Student: The target is a HicA family addiction module toxin from Enterobacterales.

Target sequence: MFLKKLTPLKYDEVIRGLKKMGFEIKPKTGTSHEQWVLKNSKGKWVVTVDKHHAPFSRDLIKSMAKQAGLKDRHFHALCRGDATLEDIGFQIIS

Starting binder: QLPYFNYQPQYEELRRQLGGREPTRPEFRRYLQRFAREQRRLNRRRGSRDLDRWLRIEEAVAGEVVEHWFED

Structure prediction before any mutation:
Amino acid sequence: MFLKKLTPLKYDEVIRGLKKMGFEIKPKTGTSHEQWVLKNSKGKWVVTVDKHHAPFSRDLIKSMAKQAGLKDRHFHALCRGDATLEDIGFQIIS
Amino acid sequence: QLPYFNYQPQYEELRRQLGGREPTRPEFRRYLQRFAREQRRLNRRRGSRDLDRWLRIEEAVAGEVVEHWFED
């Protein structure tokens, strides 16, 4: 995990990570991009996912991680299934 | 030096610029669009095509993001 290269992420891997964090997809009309939203007592987060860019390269992984409120490597590991929420110190807040 | 979007800090920065009052939907939308355009100009120095395409999408979807941001 430490110093692990940010290899490309597939669309399904990104969605898996977002769902694990509690993000929910919001309806939108006729586009390839999706808005995934998380709201709780600590704040609001919106992650834009454009499946036409998948597999997502390093710069897009960094962008989505920042939107999700996670470090790049934590987001990447979560999406790949290499780390759990506990491993990255992420707590679900209801 | 933040070429990537994180909407919560962007919202708080806009609030600060407005003297502490809450931004309106049009104000936040325009702010996000301006930020995306500025980041694209800065990105030309870095040369990332993927990031450029992403920032164009962020500019185009700012209205949708803002709608969800203010949605209950």

All structures, and all verdicts on whether binding improves, worsens or holds, are computed rather than measured.

What does Glu71→Asn do in the binder?

Tutor: It is predicted to be neutral. This loop residue hydrogen-bonds to the target's Lys39 through its backbone, and asparagine does the same, which probably explains why the side chain matters little. The starting design remains the template, the best design so far, on which each new round builds.

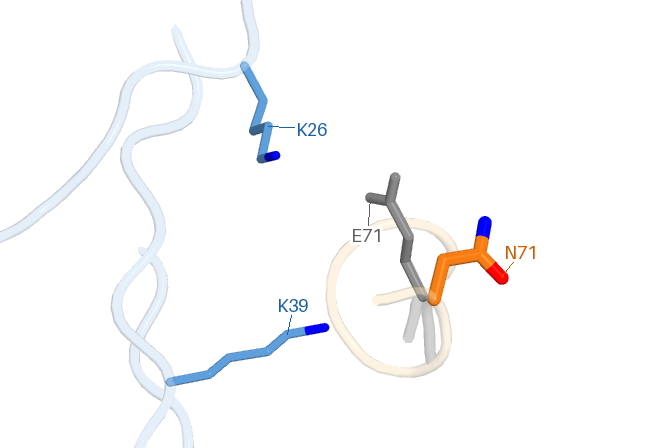
Glu71→Asn, with the old side chain in gray, the new one in orange, and target Lys26 and Lys39 in blue. Only one of the repeated predictions is pictured each time, with dashes for its possible hydrogen bonds; some don't hold up in repeat predictions, and the text doesn't count them.

Student: What about Leu2→His/Tyr4→Asp?

Tutor: Predicted binding is much stronger, and this becomes the template. Both positions lie in the binder's opening loop. Leu2 has no lasting contact, whereas His2 rests against target Asp59, Lys62 and Lys66 and hydrogen-bonds to Ser63 and the backbones of Asp59 and Ser63. Tyr4 occupies that same patch, bonding to Asp59 and touching Lys62, Ser63 and Lys66, while Asp4 only grazes Lys66. The binder's Phe5 also gains a backbone hydrogen bond to target Gln67, though some contacts elsewhere disappear. Histidine seems to take over the tyrosine's job, but the replacements come together, so neither earns the credit alone.

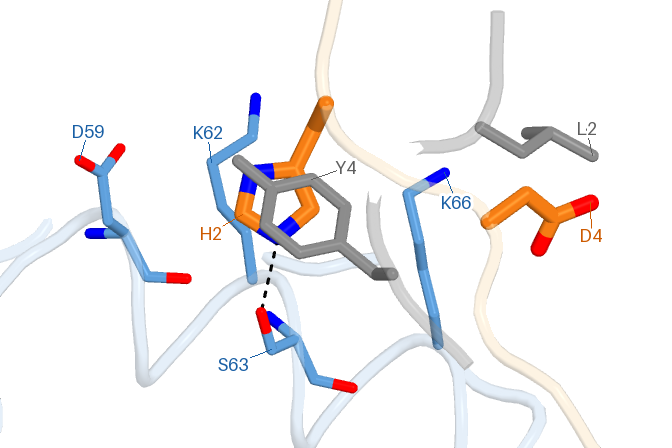
Leu2→His/Tyr4→Asp beside target Asp59, Lys62, Ser63 and Lys66, with the old binder overlaid on the new pose.

Student: How does Trp54→Phe fare?

Tutor: The variant is predicted to bind far more weakly. Trp54, in the binder's third helix, lies against Leu60, Ser63 and Gln67 on a target helix. With phenylalanine, no reliable bound arrangement emerges, so its contacts are unknown. The smaller ring plausibly covers too little of this surface.

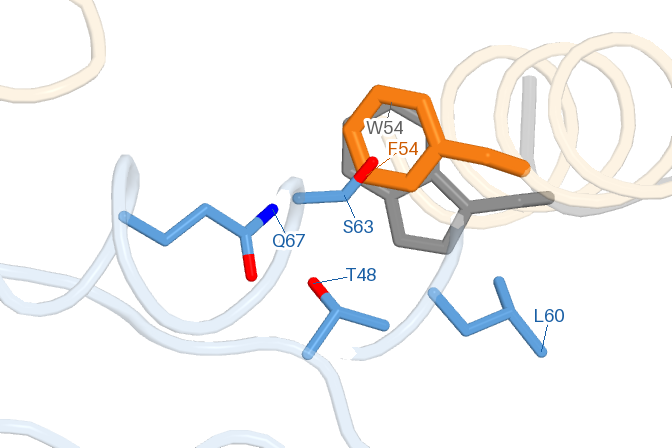
Trp54→Phe among target Thr48, Leu60, Ser63 and Gln67.

Student: And Ile57→Asn, a turn along that helix?

Tutor: Predicted binding is much weaker. Ile57 presses against the target's His33 and Asp50, and the asparagine variant cannot be placed with confidence. Even polar residues offer surfaces to pack against, and a branched hydrocarbon may suit these better than an amide. Asparagine also tends to destabilize helices.

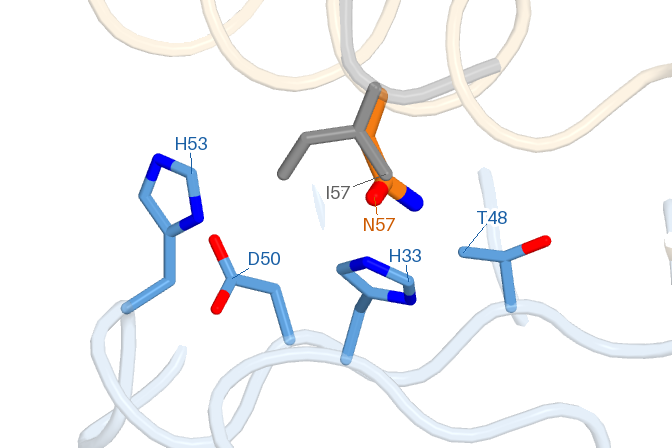
Ile57→Asn, overlaid on the template's pose, near target His33, Thr48, Asp50 and His53.

Student: What happens with Arg53→His?

Tutor: It is predicted to be strongly deleterious. The binder's Arg53, also in the third helix, forms a salt bridge with target Asp50 and leans on target His53. The variant's placement is uncertain, but histidine is shorter and mostly uncharged, so it probably cannot maintain that bridge.

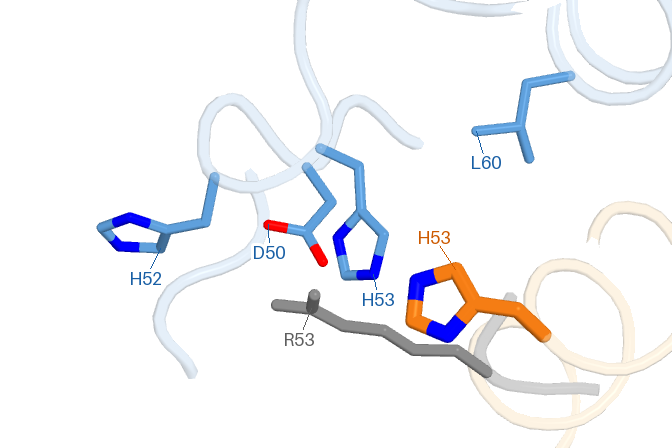
Binder Arg53→His beside target Asp50, His52, His53 and Leu60.

Student: What comes of Leu51→Glu/Glu64→Lys?

Tutor: Predicted binding is far weaker, with no dependable model of the complex. Both sit in the third helix, where Leu51 contacts target Asp59 and Glu64 just brushes target Lys28 and His33. Each replacement could bring like charges together, Glu51 near Asp59 and Lys64 near Lys28, but this round cannot apportion the blame.

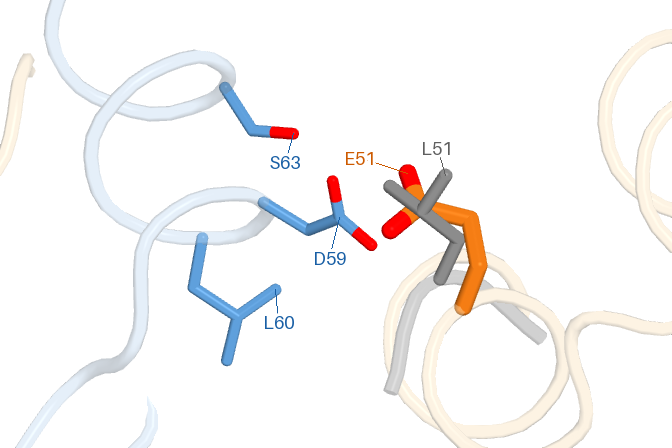
Leu51→Glu, overlaid on the template's pose, near target Asp59, Leu60 and Ser63.

Student: And Glu64→His by itself?

Tutor: This design is also predicted to bind much more weakly, and its position on the target is unresolved. Glu64's faint contacts do not explain so large an effect. Its negative charge may matter, perhaps by attracting target Lys28 from a distance, since both histidine and lysine remove it.

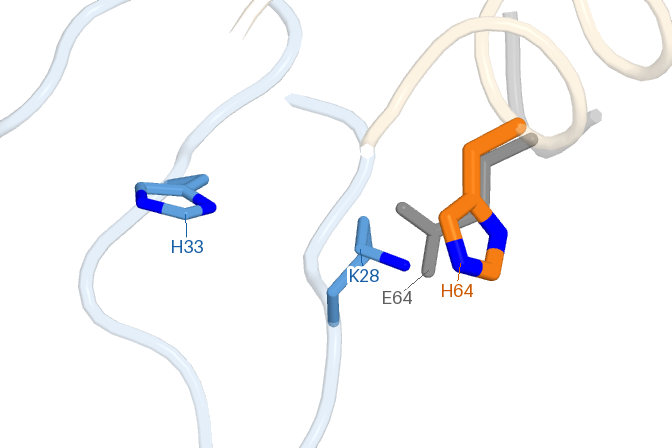
Glu64→His near target Lys28 and His33.

Student: What does Gln8→Tyr do?

Tutor: It makes predicted binding much weaker. Gln8, in the binder's first helix, hydrogen-bonds to the backbone of target Lys44. The variant gives no trustworthy complex to inspect, but a bulky, rigid ring probably cannot put a donor where the flexible amide does.

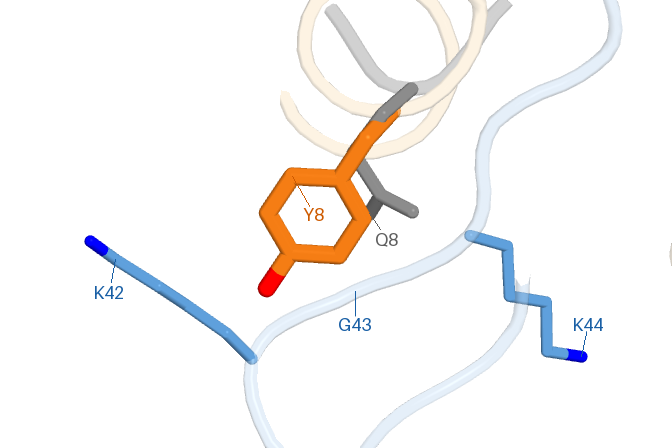
Gln8→Tyr beside target Lys42, Gly43 and Lys44.

Student: How about Glu58→Asp?

Tutor: That is predicted to be highly deleterious. From the third helix, Glu58 hydrogen-bonds to target Thr48 and Gln67 and packs against Thr48. Aspartate keeps the charge, yet the binder finds no convincing fit. Being one carbon shorter, it may fail to reach those partners.

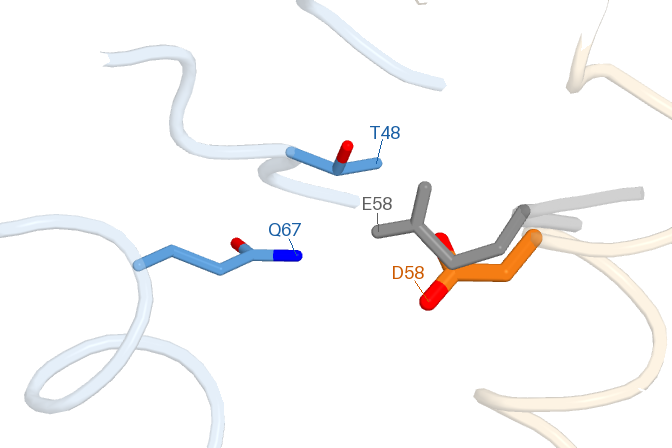
Glu58→Asp with target Thr48 and Gln67.

Student: What is the result of Trp69→Tyr?

Tutor: Predicted binding is far weaker. Near the end of the third helix, Trp69 lies against target Lys44, while its backbone hydrogen-bonds to Lys39 and Lys44. How the tyrosine variant sits is unclear. The broad indole may support the lysine side chain in a way a single ring cannot.

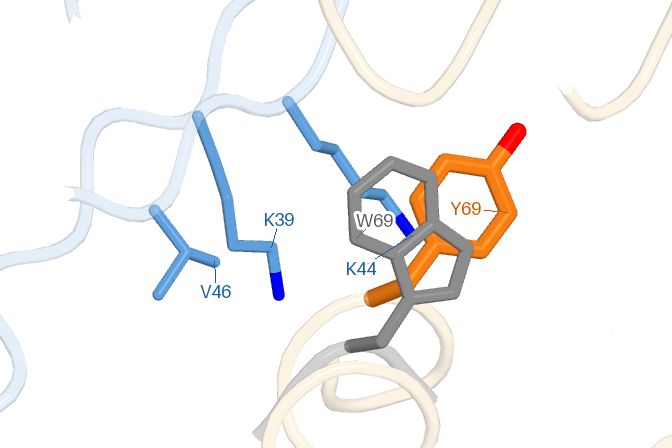
Trp69→Tyr beside target Lys39, Lys44 and Val46.

Student: And Ser48→Asn?

Tutor: The binder is predicted to bind more weakly. Either residue hydrogen-bonds from this loop to target Asp59, so the differences lie elsewhere. Binder Tyr7 loses its hydrogen bond to target Thr48, and binder Leu51 and Glu58 stop packing against Asp59 and Thr48 respectively, although binder His68 picks up target Val37. Accommodating the longer side chain may shift the binder slightly.

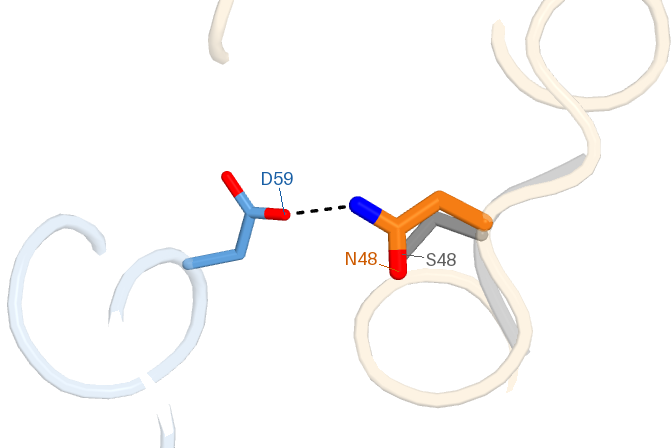
Ser48→Asn next to target Asp59.

Student: What about Trp54→Ser?

Tutor: It is predicted to be severely deleterious, leaving no credible bound structure. Serine has little with which to replace the indole's packing against target Leu60, Ser63 and Gln67. Together with the phenylalanine result, this suggests that the site needs tryptophan's size and shape.

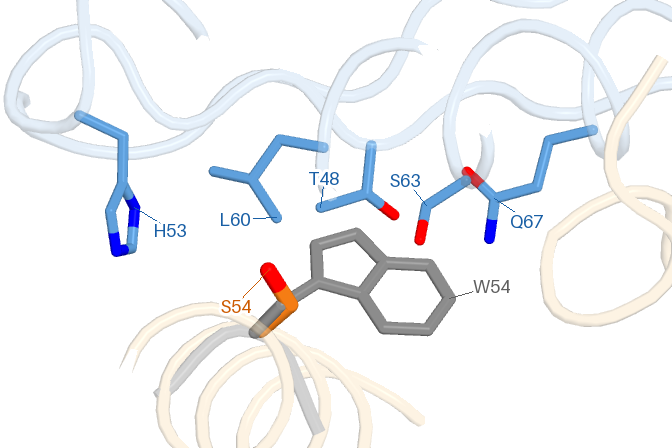
Trp54→Ser, overlaid on the template's pose, among target Thr48, His53, Leu60, Ser63 and Gln67.

Student: How does Trp69→Phe compare with the template?

Tutor: Its predicted binding is much weaker. Phe69 still touches target Lys44 and keeps the backbone hydrogen bond to it, but the one to Lys39 disappears, as does binder Tyr7's bond to target Thr48. New packing by binder Glu64 and His68, against target Gln35 and Val37 respectively, does not compensate. As with tyrosine, a smaller ring may seat this end of the helix less well.

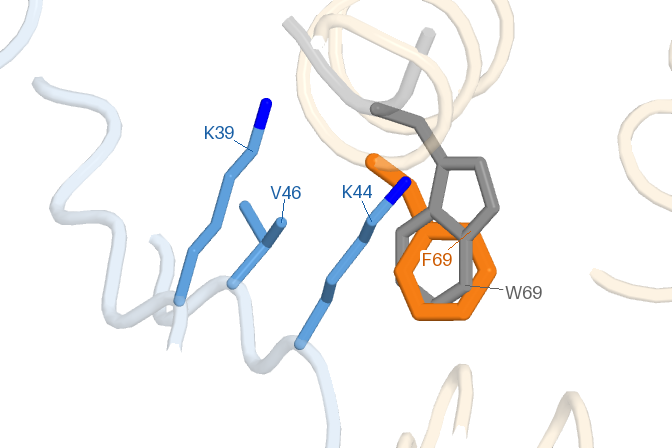
Trp69→Phe beside target Lys39, Lys44 and Val46.

Student: What happens with Glu58→Gln?

Tutor: Predicted binding is stronger, and Gln58 joins His2 and Asp4 in the template. It preserves the hydrogen bonds to target Thr48 and Gln67, though not the packing against Thr48. Binder Glu64 gains contact with target Gln35, while binder Tyr7 loses its bond to Thr48 and binder Leu51 its contact with Asp59. These shifts do not clearly explain the gain. Glutamine has the reach that aspartate lacks, and its neutral amide may cost less to bury than a carboxylate.

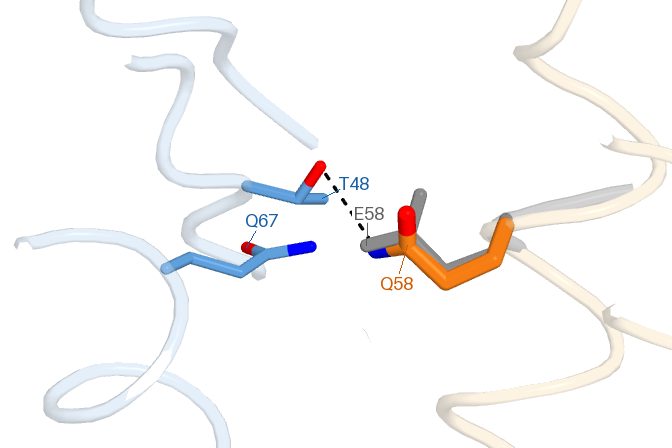
Glu58→Gln with target Thr48 and Gln67.

Student: And His68→Trp?

Tutor: The design is predicted to bind more tightly and becomes the template. His68, late in the third helix, touches target Lys26 and Gln35. Tryptophan gives up Gln35 but keeps Lys26 and the backbone hydrogen bond to Lys39, and spreads across Val37, Leu38, Lys39, Lys44 and Val46 on the target's strands. Those hydrophobic residues and lysine stems probably suit a large ring. Elsewhere, binder Trp54 gains packing and a hydrogen bond with target Thr48, while the binder's His2 and Asp50 shed some interactions.

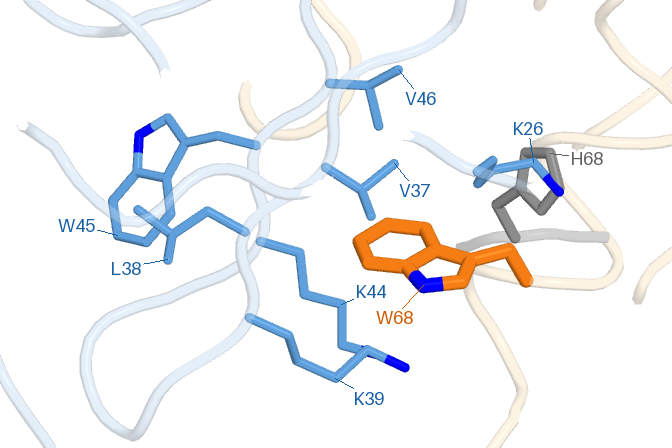
His68→Trp among target Lys26, Val37, Leu38, Lys39, Lys44, Trp45 and Val46.

Student: What does Asp4→Gln do?

Tutor: Predicted binding is essentially unchanged, so the template keeps Asp4. Both residues rest against target Lys66, which suggests that this loop position does not need a negative charge.

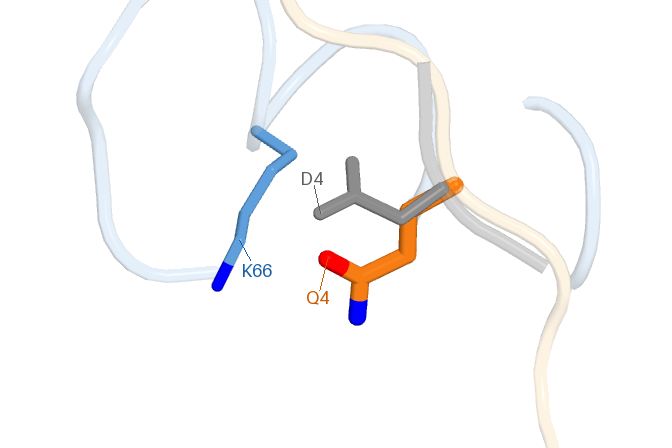
Asp4→Gln next to target Lys66.

Student: Which design is best overall?

Tutor: The one carrying Leu2→His/Tyr4→Asp/Glu58→Gln/His68→Trp. It is predicted to bind far more tightly than the starting design, and its interface is modelled with confidence.

Final binder: QHPDFNYQPQYEELRRQLGGREPTRPEFRRYLQRFAREQRRLNRRRGSRDLDRWLRIQEAVAGEVVEWWFED

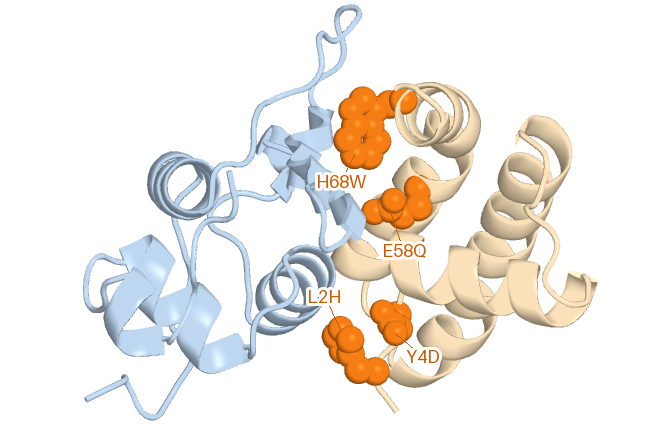
The final complex, with the target in pale blue, the binder in pale orange and the replaced side chains as orange spheres.

Student: So what does this target want from a binder?

Tutor: The predictions favor a third helix with tryptophans at 54, against the target's helix, and at 68 and 69, against its strands. They also favor hydrophobic Ile57, a long, positive Arg53 for target Asp50, and a neutral amide at 58 long enough to reach target Thr48. Outside that helix, they favor Gln8 bonding to the target's backbone, a small Ser48, and His2 paired with aspartate or glutamine at 4. Position 71, which contacts the target through its backbone, tolerates asparagine.

They argue against shrinking Trp54 or Trp69, even to another aromatic, shortening residues 53 or 58, making 57 polar, or enlarging 8 or 48. Glu64 is also best kept, however slight its contacts look.